Researcher: The target is a DUF3806 domain-containing protein from Alteromonadaceae, possibly a single domain of it: MTPKELEELMSDCAENAVKTAKDEFDVTLDFSKQSIANVDDLLLSFIDKYHDQALENEAVFTLCNIFGAYTGETMRRFVDNSQWIYDQSNPNAPYVLLGVGENTYAFAGICYERLVNNSETSVQEYFTKALANHQ

The starting minibinder is: MSEIAEAAEDAAEELKKLAKEAKDADDEEELGEIARELQALIFELLGLLDDDDDDDFEDDDEREEVEEIIKEAIKVFSKVSRKYILLIIRRRR

Predicted complex (target, then binder):
């Protein structure tokens, strides 16, 4: 059973992403499927800062947590029986995953791979594949 | 005093300290560290609630106390995280 407070934390993180996108980039994050492409655009803006070594590791984790929470909360709008899962398997780096049925999705991790490693898998691509598993 | 009551008391004192530090903080390194410490505190307390060991709570008041500390910590964390992110963004011109 997911504690109510974990749900509140993730909702607050997603709202932080919404406010950051609007206030600092004039980008609307409206929890639509289409808005996930905007998450990729926002991460691209931070990739430039990271390549200039302007971002500390803590900043990278914070950004990935809020945009990962936003992406997960967006998916929750289109699936049934989802819940946030607190993964304590690595005590030095606990993870929050979105559980949907028997699947778990690491949206913060995908944001991290885009931001740090410029991975070939976009957040939109990962989200689209994740959603397709559940219609 | 139960172990959970002691943990809650310690967490409340840590939260009060972090909230005070957060009020005065305007440096990127300081804000980032405060945010991380608040997140760690929140997850530690969530571990107490998410555990099926509800028997560790002496009564409903003890559980409610932990829940209220978490809610306050989330409020402080949201403010610190917001301030931290804005500082990071606005540092670059």
């Amino acid at each position: 059973m997911t504690p109510k407070e974990l749900e509140e934390l993730m909702s607050d993180c997603a709202e932080n992403a919404v406010k950051t996108a609007k206030d600092e980039f004039d980008v609307t994050l409206d929890f639509s499927k289409q808005s996930i492409a905007n998450v990729d655009d926002l991460l691209l803006s931070f990739i430039d800062k990271y390549h200039d070594q302007a971002l500390e590791n803590e900043a990278v984790f914070t950004l990935c947590n809020i945009f990962g929470a936003y992406t997960g909360e967006t998916m929750r709008r289109f699936v049934d029986n989802s819940q946030w899962i607190y993964d304590q398997s690595n005590p030095n780096a606990p993870y929050v995953l979105l559980g949907v049925g028997e699947n778990t999705y690491a949206f913060a991790g995908i944001c991290y791979e885009r931001l740090v490693n410029n991975s070939e898998t976009s957040v939109q691509e990962y989200f689209t594949k994740a959603l397709a598993n559940h219609q | 005093m139960s172990e959970i009551a002691e943990a809650a008391e310690d967490a409340a004192e840590e939260l009060k300290k972090l909230a005070k530090e957060a009020k005065d903080a305007d440096d990127e390194e300081e804000l980032g560290e405060i945010a991380r410490e608040l997140q760690a505190l929140i997850f530690e307390l969530l571990g107490l609630l998410d555990d099926d060991d509800d028997d560790d709570f002496e009564d409903d008041d003890e559980r409610e106390e932990v829940e209220e500390i978490i809610k306050e910590a989330i409020k402080v964390f949201s403010k610190v995280s917001r301030k931290y992110i804005l500082l990071i963004i606005r540092r670059r011109r």

Where do they meet?

Modeller: The binder's second and third helices lie against a mostly helical surface of the target. It includes nonpolar residues such as Leu9, Phe46 and Ile66, acidic ones such as Glu5, Asp23, Glu24 and Glu58, and Tyr86 and Val96 on strands. All structures and effects here come from a prediction model, so real binding may differ.

Researcher: What does F43Q do in the binder's second helix?

Modeller: It is predicted to impair binding severely. Phe43 rests against the target's Leu9, Tyr86 and Val96. Glutamine hydrogen-bonds to Tyr86 and touches Pro94 but gives up Leu9 and Val96, suggesting that a polar bond is poor compensation for covering this greasy patch.

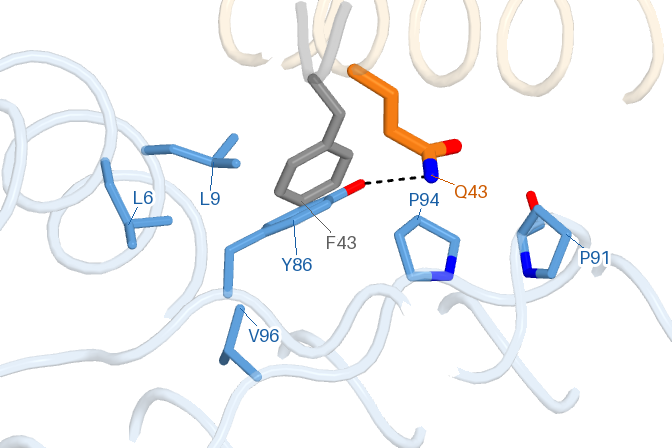
F43Q near the target's Leu9, Tyr86 and Val96, with the old side chain gray, the new one orange and target residues blue. Only one of the repeated predictions is pictured each time, with dashes for its possible hydrogen bonds; the text goes by what most predictions agree on, which may be fewer bonds.

Researcher: And R90S, in the third helix?

Modeller: That mutant is predicted to bind more weakly. Arg90 forms a salt bridge with the target's Glu24, whereas short, uncharged serine makes no lasting contact. The missing charge pair is the likely cost.

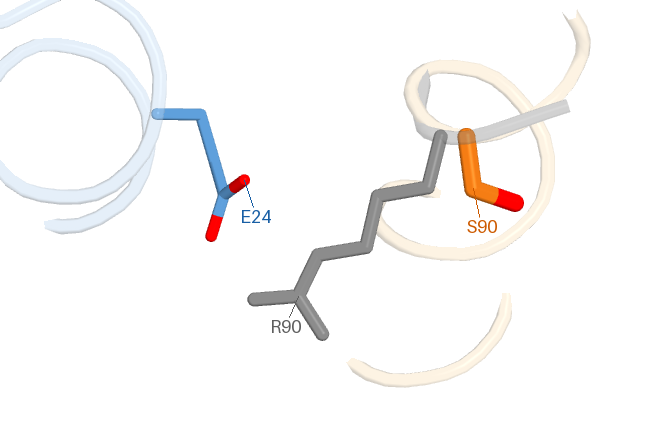
R90S beside the target's Glu24.

Researcher: How about L46P together with R91K?

Modeller: The pair is far inferior by the score. In the current lead, Leu46 touches the target's Pro3, Glu5 and Leu6, and Arg91 hydrogen-bonds to the backbone of its Ala54. The mutant cannot be placed reliably on the target. Proline disrupts helices, which makes it a suspect, but neither substitution is isolated here.

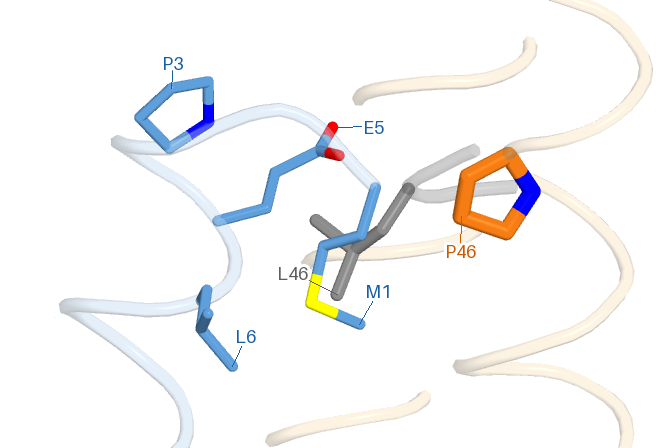
L46P near the target's Pro3, Glu5 and Leu6.

Researcher: What about L46V alone?

Modeller: It is expected to reduce affinity. Valine touches the target's Tyr86 instead of Pro3, Glu5 and Leu6. Further away, the binder's Ile85 loses the target's Thr20, while Ile88 and Arg92 lose its Lys49. The shorter, branched side chain may seat the whole binder differently.

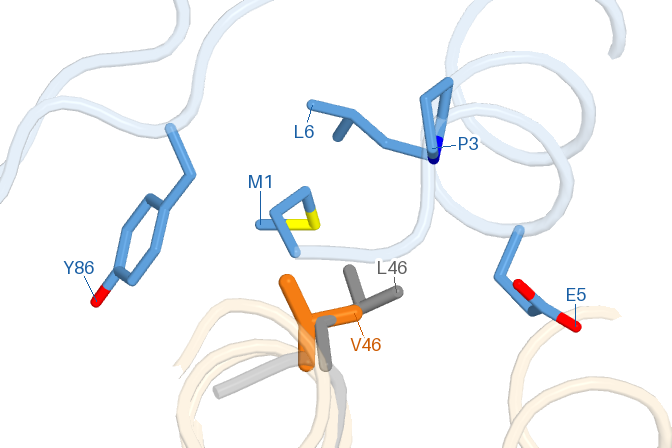
L46V with the target's Pro3, Glu5, Leu6 and Tyr86.

Researcher: What happens with R82D in the third helix?

Modeller: Predicted binding diminishes sharply. Arg82 lies along the target's Lys19, hydrogen-bonds to Thr20 and makes a salt bridge with Asp23. With aspartate, the model finds no dependable arrangement of the complex. A short acidic side chain probably forfeits these contacts and may repel Asp23.

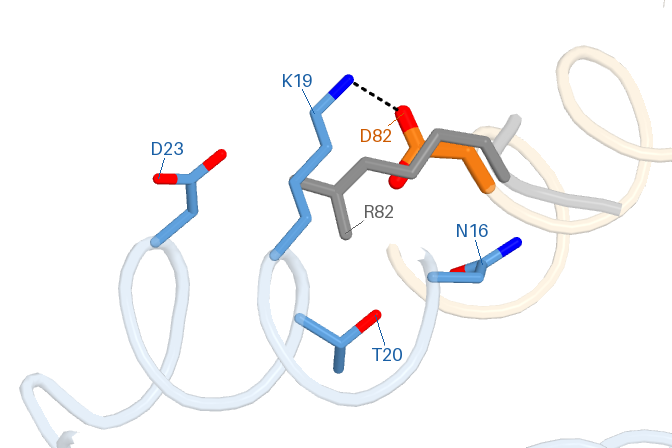
R82D near the target's Lys19, Thr20 and Asp23.

Researcher: How does F43L compare with the current lead?

Modeller: It is predicted to bind more weakly, though the drop is smaller than with glutamine. Leucine keeps the target's Tyr86 but not Leu9 or Val96, and the binder's Ile74 loses the target's Glu5. Being nonpolar seems insufficient: spanning this patch apparently takes the broad ring.

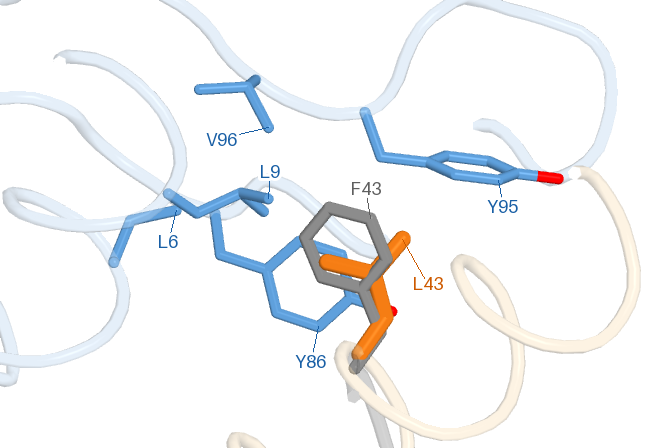
F43L with the target's Leu9, Tyr86 and Val96.

Researcher: And R91Y, near the end of the third helix?

Modeller: Predicted binding is essentially unchanged. Arginine's hydrogen bond to the backbone of the target's Ala54 disappears, and tyrosine finds no stable partner. That bond seems to contribute little, and the current lead stays.

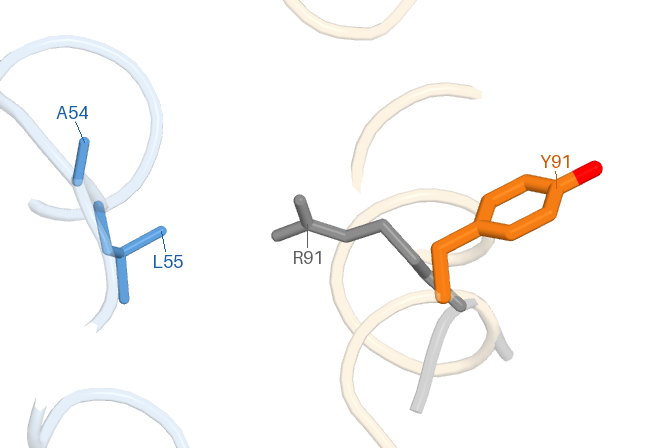
R91Y near the target's Ala54 and Leu55.

Researcher: What about combining D50I and I89R?

Modeller: Together they are predicted to impair binding. Asp50 only grazes the target's Met1 and Pro3, while isoleucine settles against Pro3 and Tyr86. Arg89 retains Ile89's contacts with the target's Glu24 and Phe25 but loses Phe46. Hydrogen bonds to the target's Asn16 and Asn65 appear elsewhere, as the Arg36 salt bridge and some packing vanish. A charge beside aromatic rings may fit poorly, but blame cannot be assigned to either substitution.

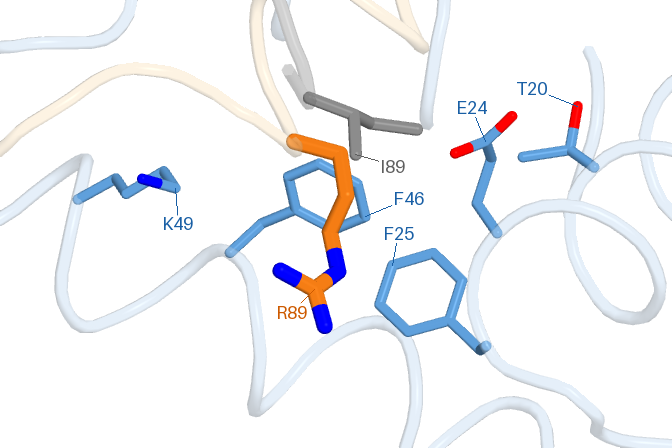
I89R with the target's Glu24, Phe25 and Phe46.

Researcher: And E67A with I89A, both in the third helix?

Modeller: This mutant is about level by the score. Ala67 still touches the target's Glu5, without glutamate's like charge. Ala89 keeps the target's Glu24, Phe25 and Phe46 and adds a backbone hydrogen bond to Lys49. Elsewhere contacts are traded, with Ser78 losing its bond to the target's Asp12 and Ile42 gaining its Leu9. Gains and losses may cancel, and neither substitution is kept.

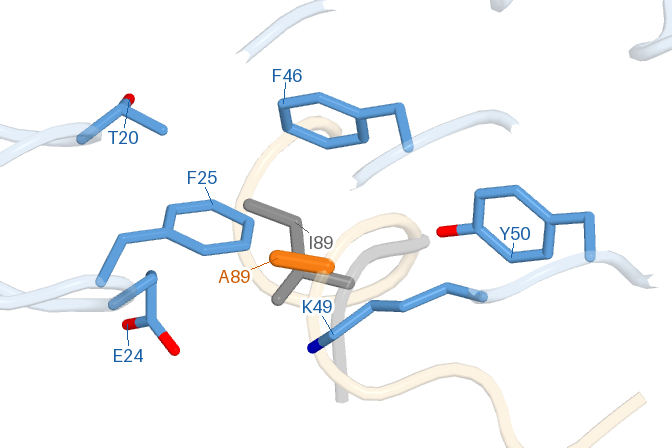
I89A near the target's Glu24, Phe25, Phe46 and Lys49.

Researcher: What does L46N do?

Modeller: It is expected to reduce affinity greatly. Leucine's fit against the target's Pro3, Glu5 and Leu6 gives way to a complex too uncertain to interpret. Asparagine is similar in size but polar and less suited to helices. Taken with valine and proline, it suggests a need for a nonpolar, helix-friendly residue with leucine's reach.

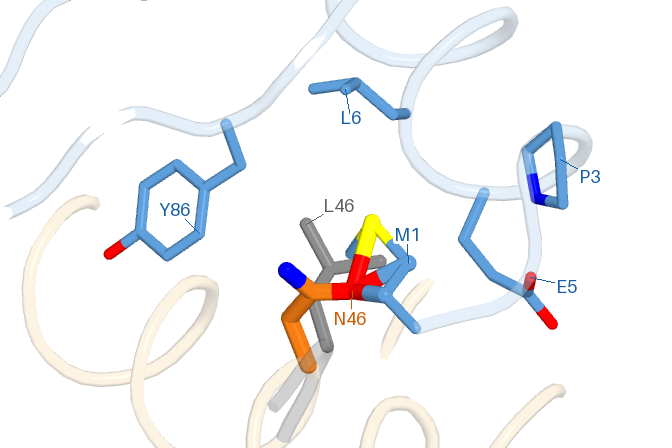
L46N near the target's Pro3, Glu5 and Leu6.

Researcher: How does S81A fare in the third helix?

Modeller: It is inferior by the score. Serine just brushes the target's Asn16, and alanine is similarly marginal near Asn16 and Thr62. The binder's Ile85 loses the target's Thr20, but these small differences do not clearly explain the result.

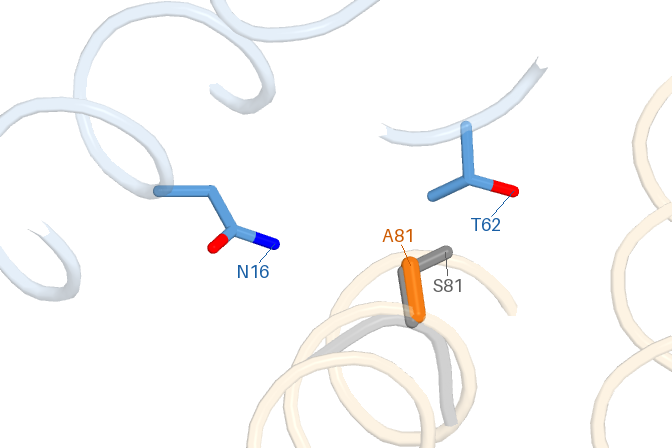
S81A beside the target's Asn16 and Thr62.

Researcher: And R36M, in the second helix?

Modeller: It is predicted to improve binding, so this mutant becomes the current lead. Methionine still lies against the target's Glu58, without arginine's salt bridge, and the binder's Arg92 loses the target's Lys49. The contacts offer no clear reason for the gain, although exposed salt bridges often yield little because water competes for both charges.

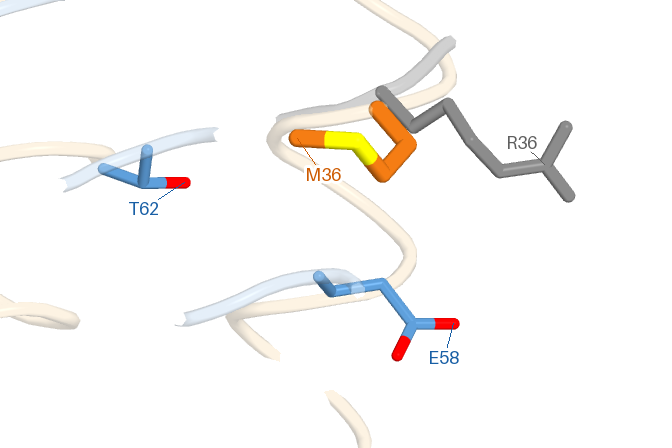
R36M with the target's Glu58 and Thr62.

Researcher: What does S81Q do on that background?

Modeller: It is expected to enhance affinity, and it joins R36M in the current lead. Where serine hardly reaches the target, glutamine hydrogen-bonds to its Asn16 and leans on Ile66. The binder's Ser78 also switches its hydrogen bonding from the target's Asp12 to Asn16. A longer side chain with a polar tip seems to bridge a gap that serine and alanine leave open.

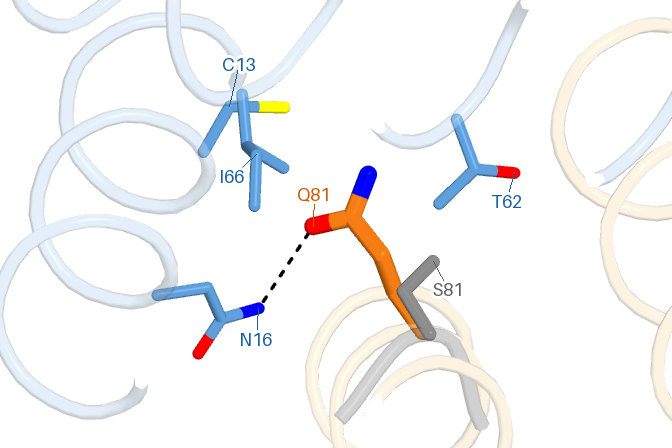
S81Q with the target's Asn16, Thr62 and Ile66.

Researcher: What about I74V plus R82Q?

Modeller: That mutant is predicted to bind more weakly than the current lead. Val74 keeps the target's Leu9 and exchanges Glu5 for Glu8. Gln82 hydrogen-bonds to the target's Asn16 but lacks arginine's contact with Lys19 and its salt bridge to Asp23. Losing that bridge would fit the R82D result, though valine may contribute too.

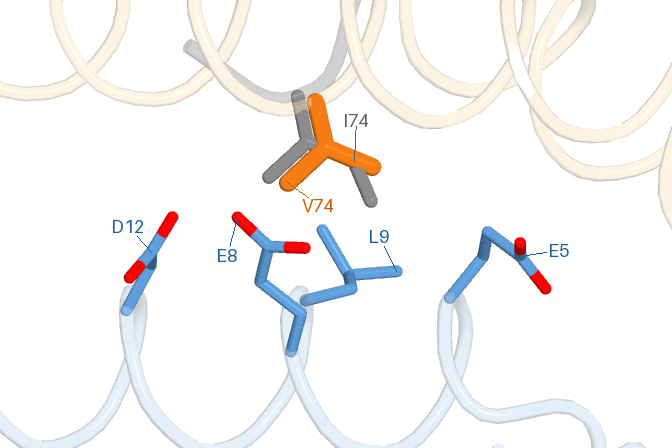
I74V near the target's Glu5, Glu8 and Leu9.

Researcher: And E33K, in the second helix?

Modeller: The score shows no real difference. Neither glutamate nor lysine holds a contact with the target, so reversing this charge probably matters little. It is not carried forward.

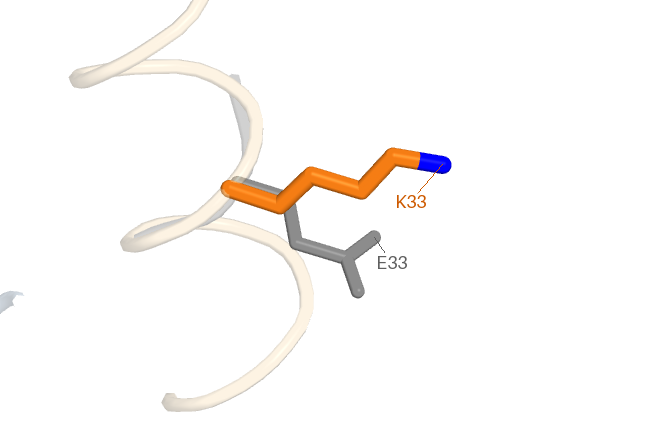
E33K, with no target residue close enough to be drawn.

Researcher: How do L86Q and I88M do together?

Modeller: They are predicted to boost binding, and both enter the current lead. Ile88 touches the target's Ala59 and makes a backbone hydrogen bond to Lys49. Met88 drops that bond but nestles among the target's Phe46, Ala59 and Leu63. Gln86 largely gives up leucine's contact with the target's Glu24, which Arg90 now rests against. Flexible methionine filling a nonpolar pocket is a plausible explanation, but the pair's effects cannot be separated.

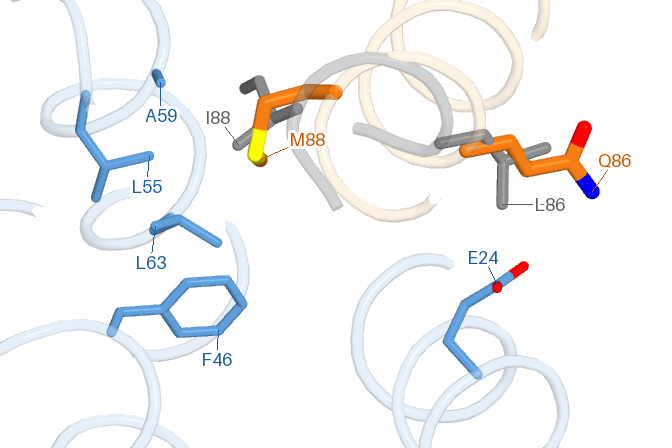
I88M and L86Q with the target's Glu24, Phe46, Ala59 and Leu63.

Researcher: What about F77M with R90T?

Modeller: The combination is predicted to diminish binding greatly. Phe77 touches the target's Leu9 and Arg90 pairs with its Glu24, while neither replacement keeps a steady contact. The binder's Ile85 and Met88 also lose the target's Ile66 and Leu63, respectively, and a few new contacts elsewhere do not compensate. R90S suggests that removing arginine is part of the cost, but methionine's share is unknown.

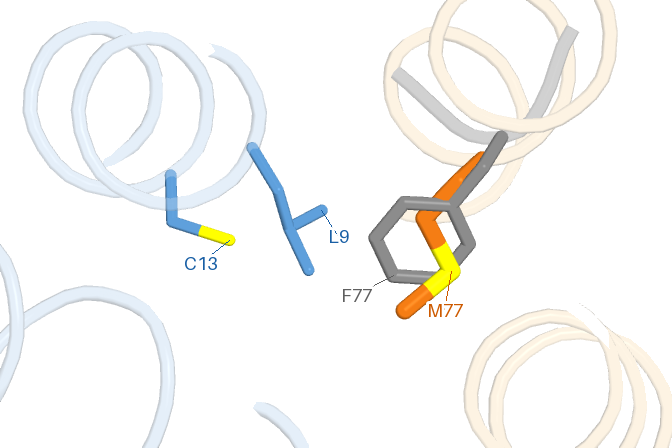
F77M near the target's Leu9 and Cys13.

Researcher: Which design comes out best overall?

Modeller: The one carrying R36M, S81Q, L86Q and I88M. It is far superior to the start by the score, and its interface is predicted with confidence. Its sequence is: MSEIAEAAEDAAEELKKLAKEAKDADDEEELGEIAMELQALIFELLGLLDDDDDDDFEDDDEREEVEEIIKEAIKVFSKVQRKYIQLMIRRRR

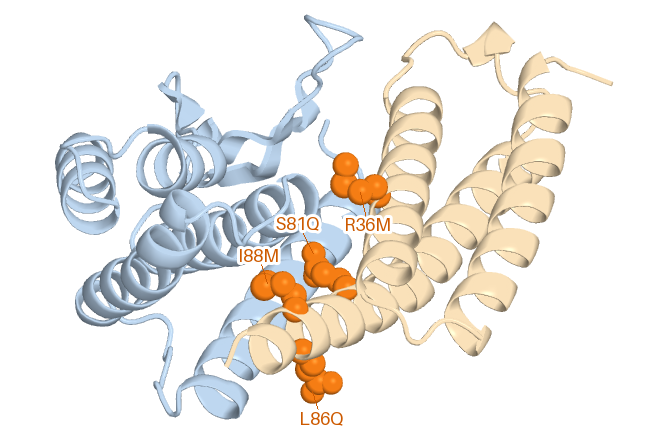
The final complex, with the target pale blue, the binder pale orange and the side chains that differ from the start as orange spheres.

Researcher: So what does this target want from a binder?

Modeller: The predictions favor two nonpolar anchors on the binder's second helix: an aromatic ring at 43 across the target's Leu9, Tyr86 and Val96, and leucine at 46 against its Pro3 and Leu6. Methionine is preferred to arginine at 36.

On the third helix, they favor arginines at 82 and 90 for the target's Asp23 and Glu24, and glutamine at 81 for its Asn16 and Ile66. Met88, favored alongside Gln86, reaches the target's Phe46, Ala59 and Leu63. The binder's Ile74, Phe77, Tyr84, Ile85 and Ile89 add packing, though none is tested alone, while positions 33 and 91 appear tolerant.

The predictions argue against smaller or polar residues at 43, and against valine, asparagine and probably proline at 46. They also disfavor alanine at 81 and removing the positive charge at 82 or 90, especially by placing an acid opposite the target's Asp23.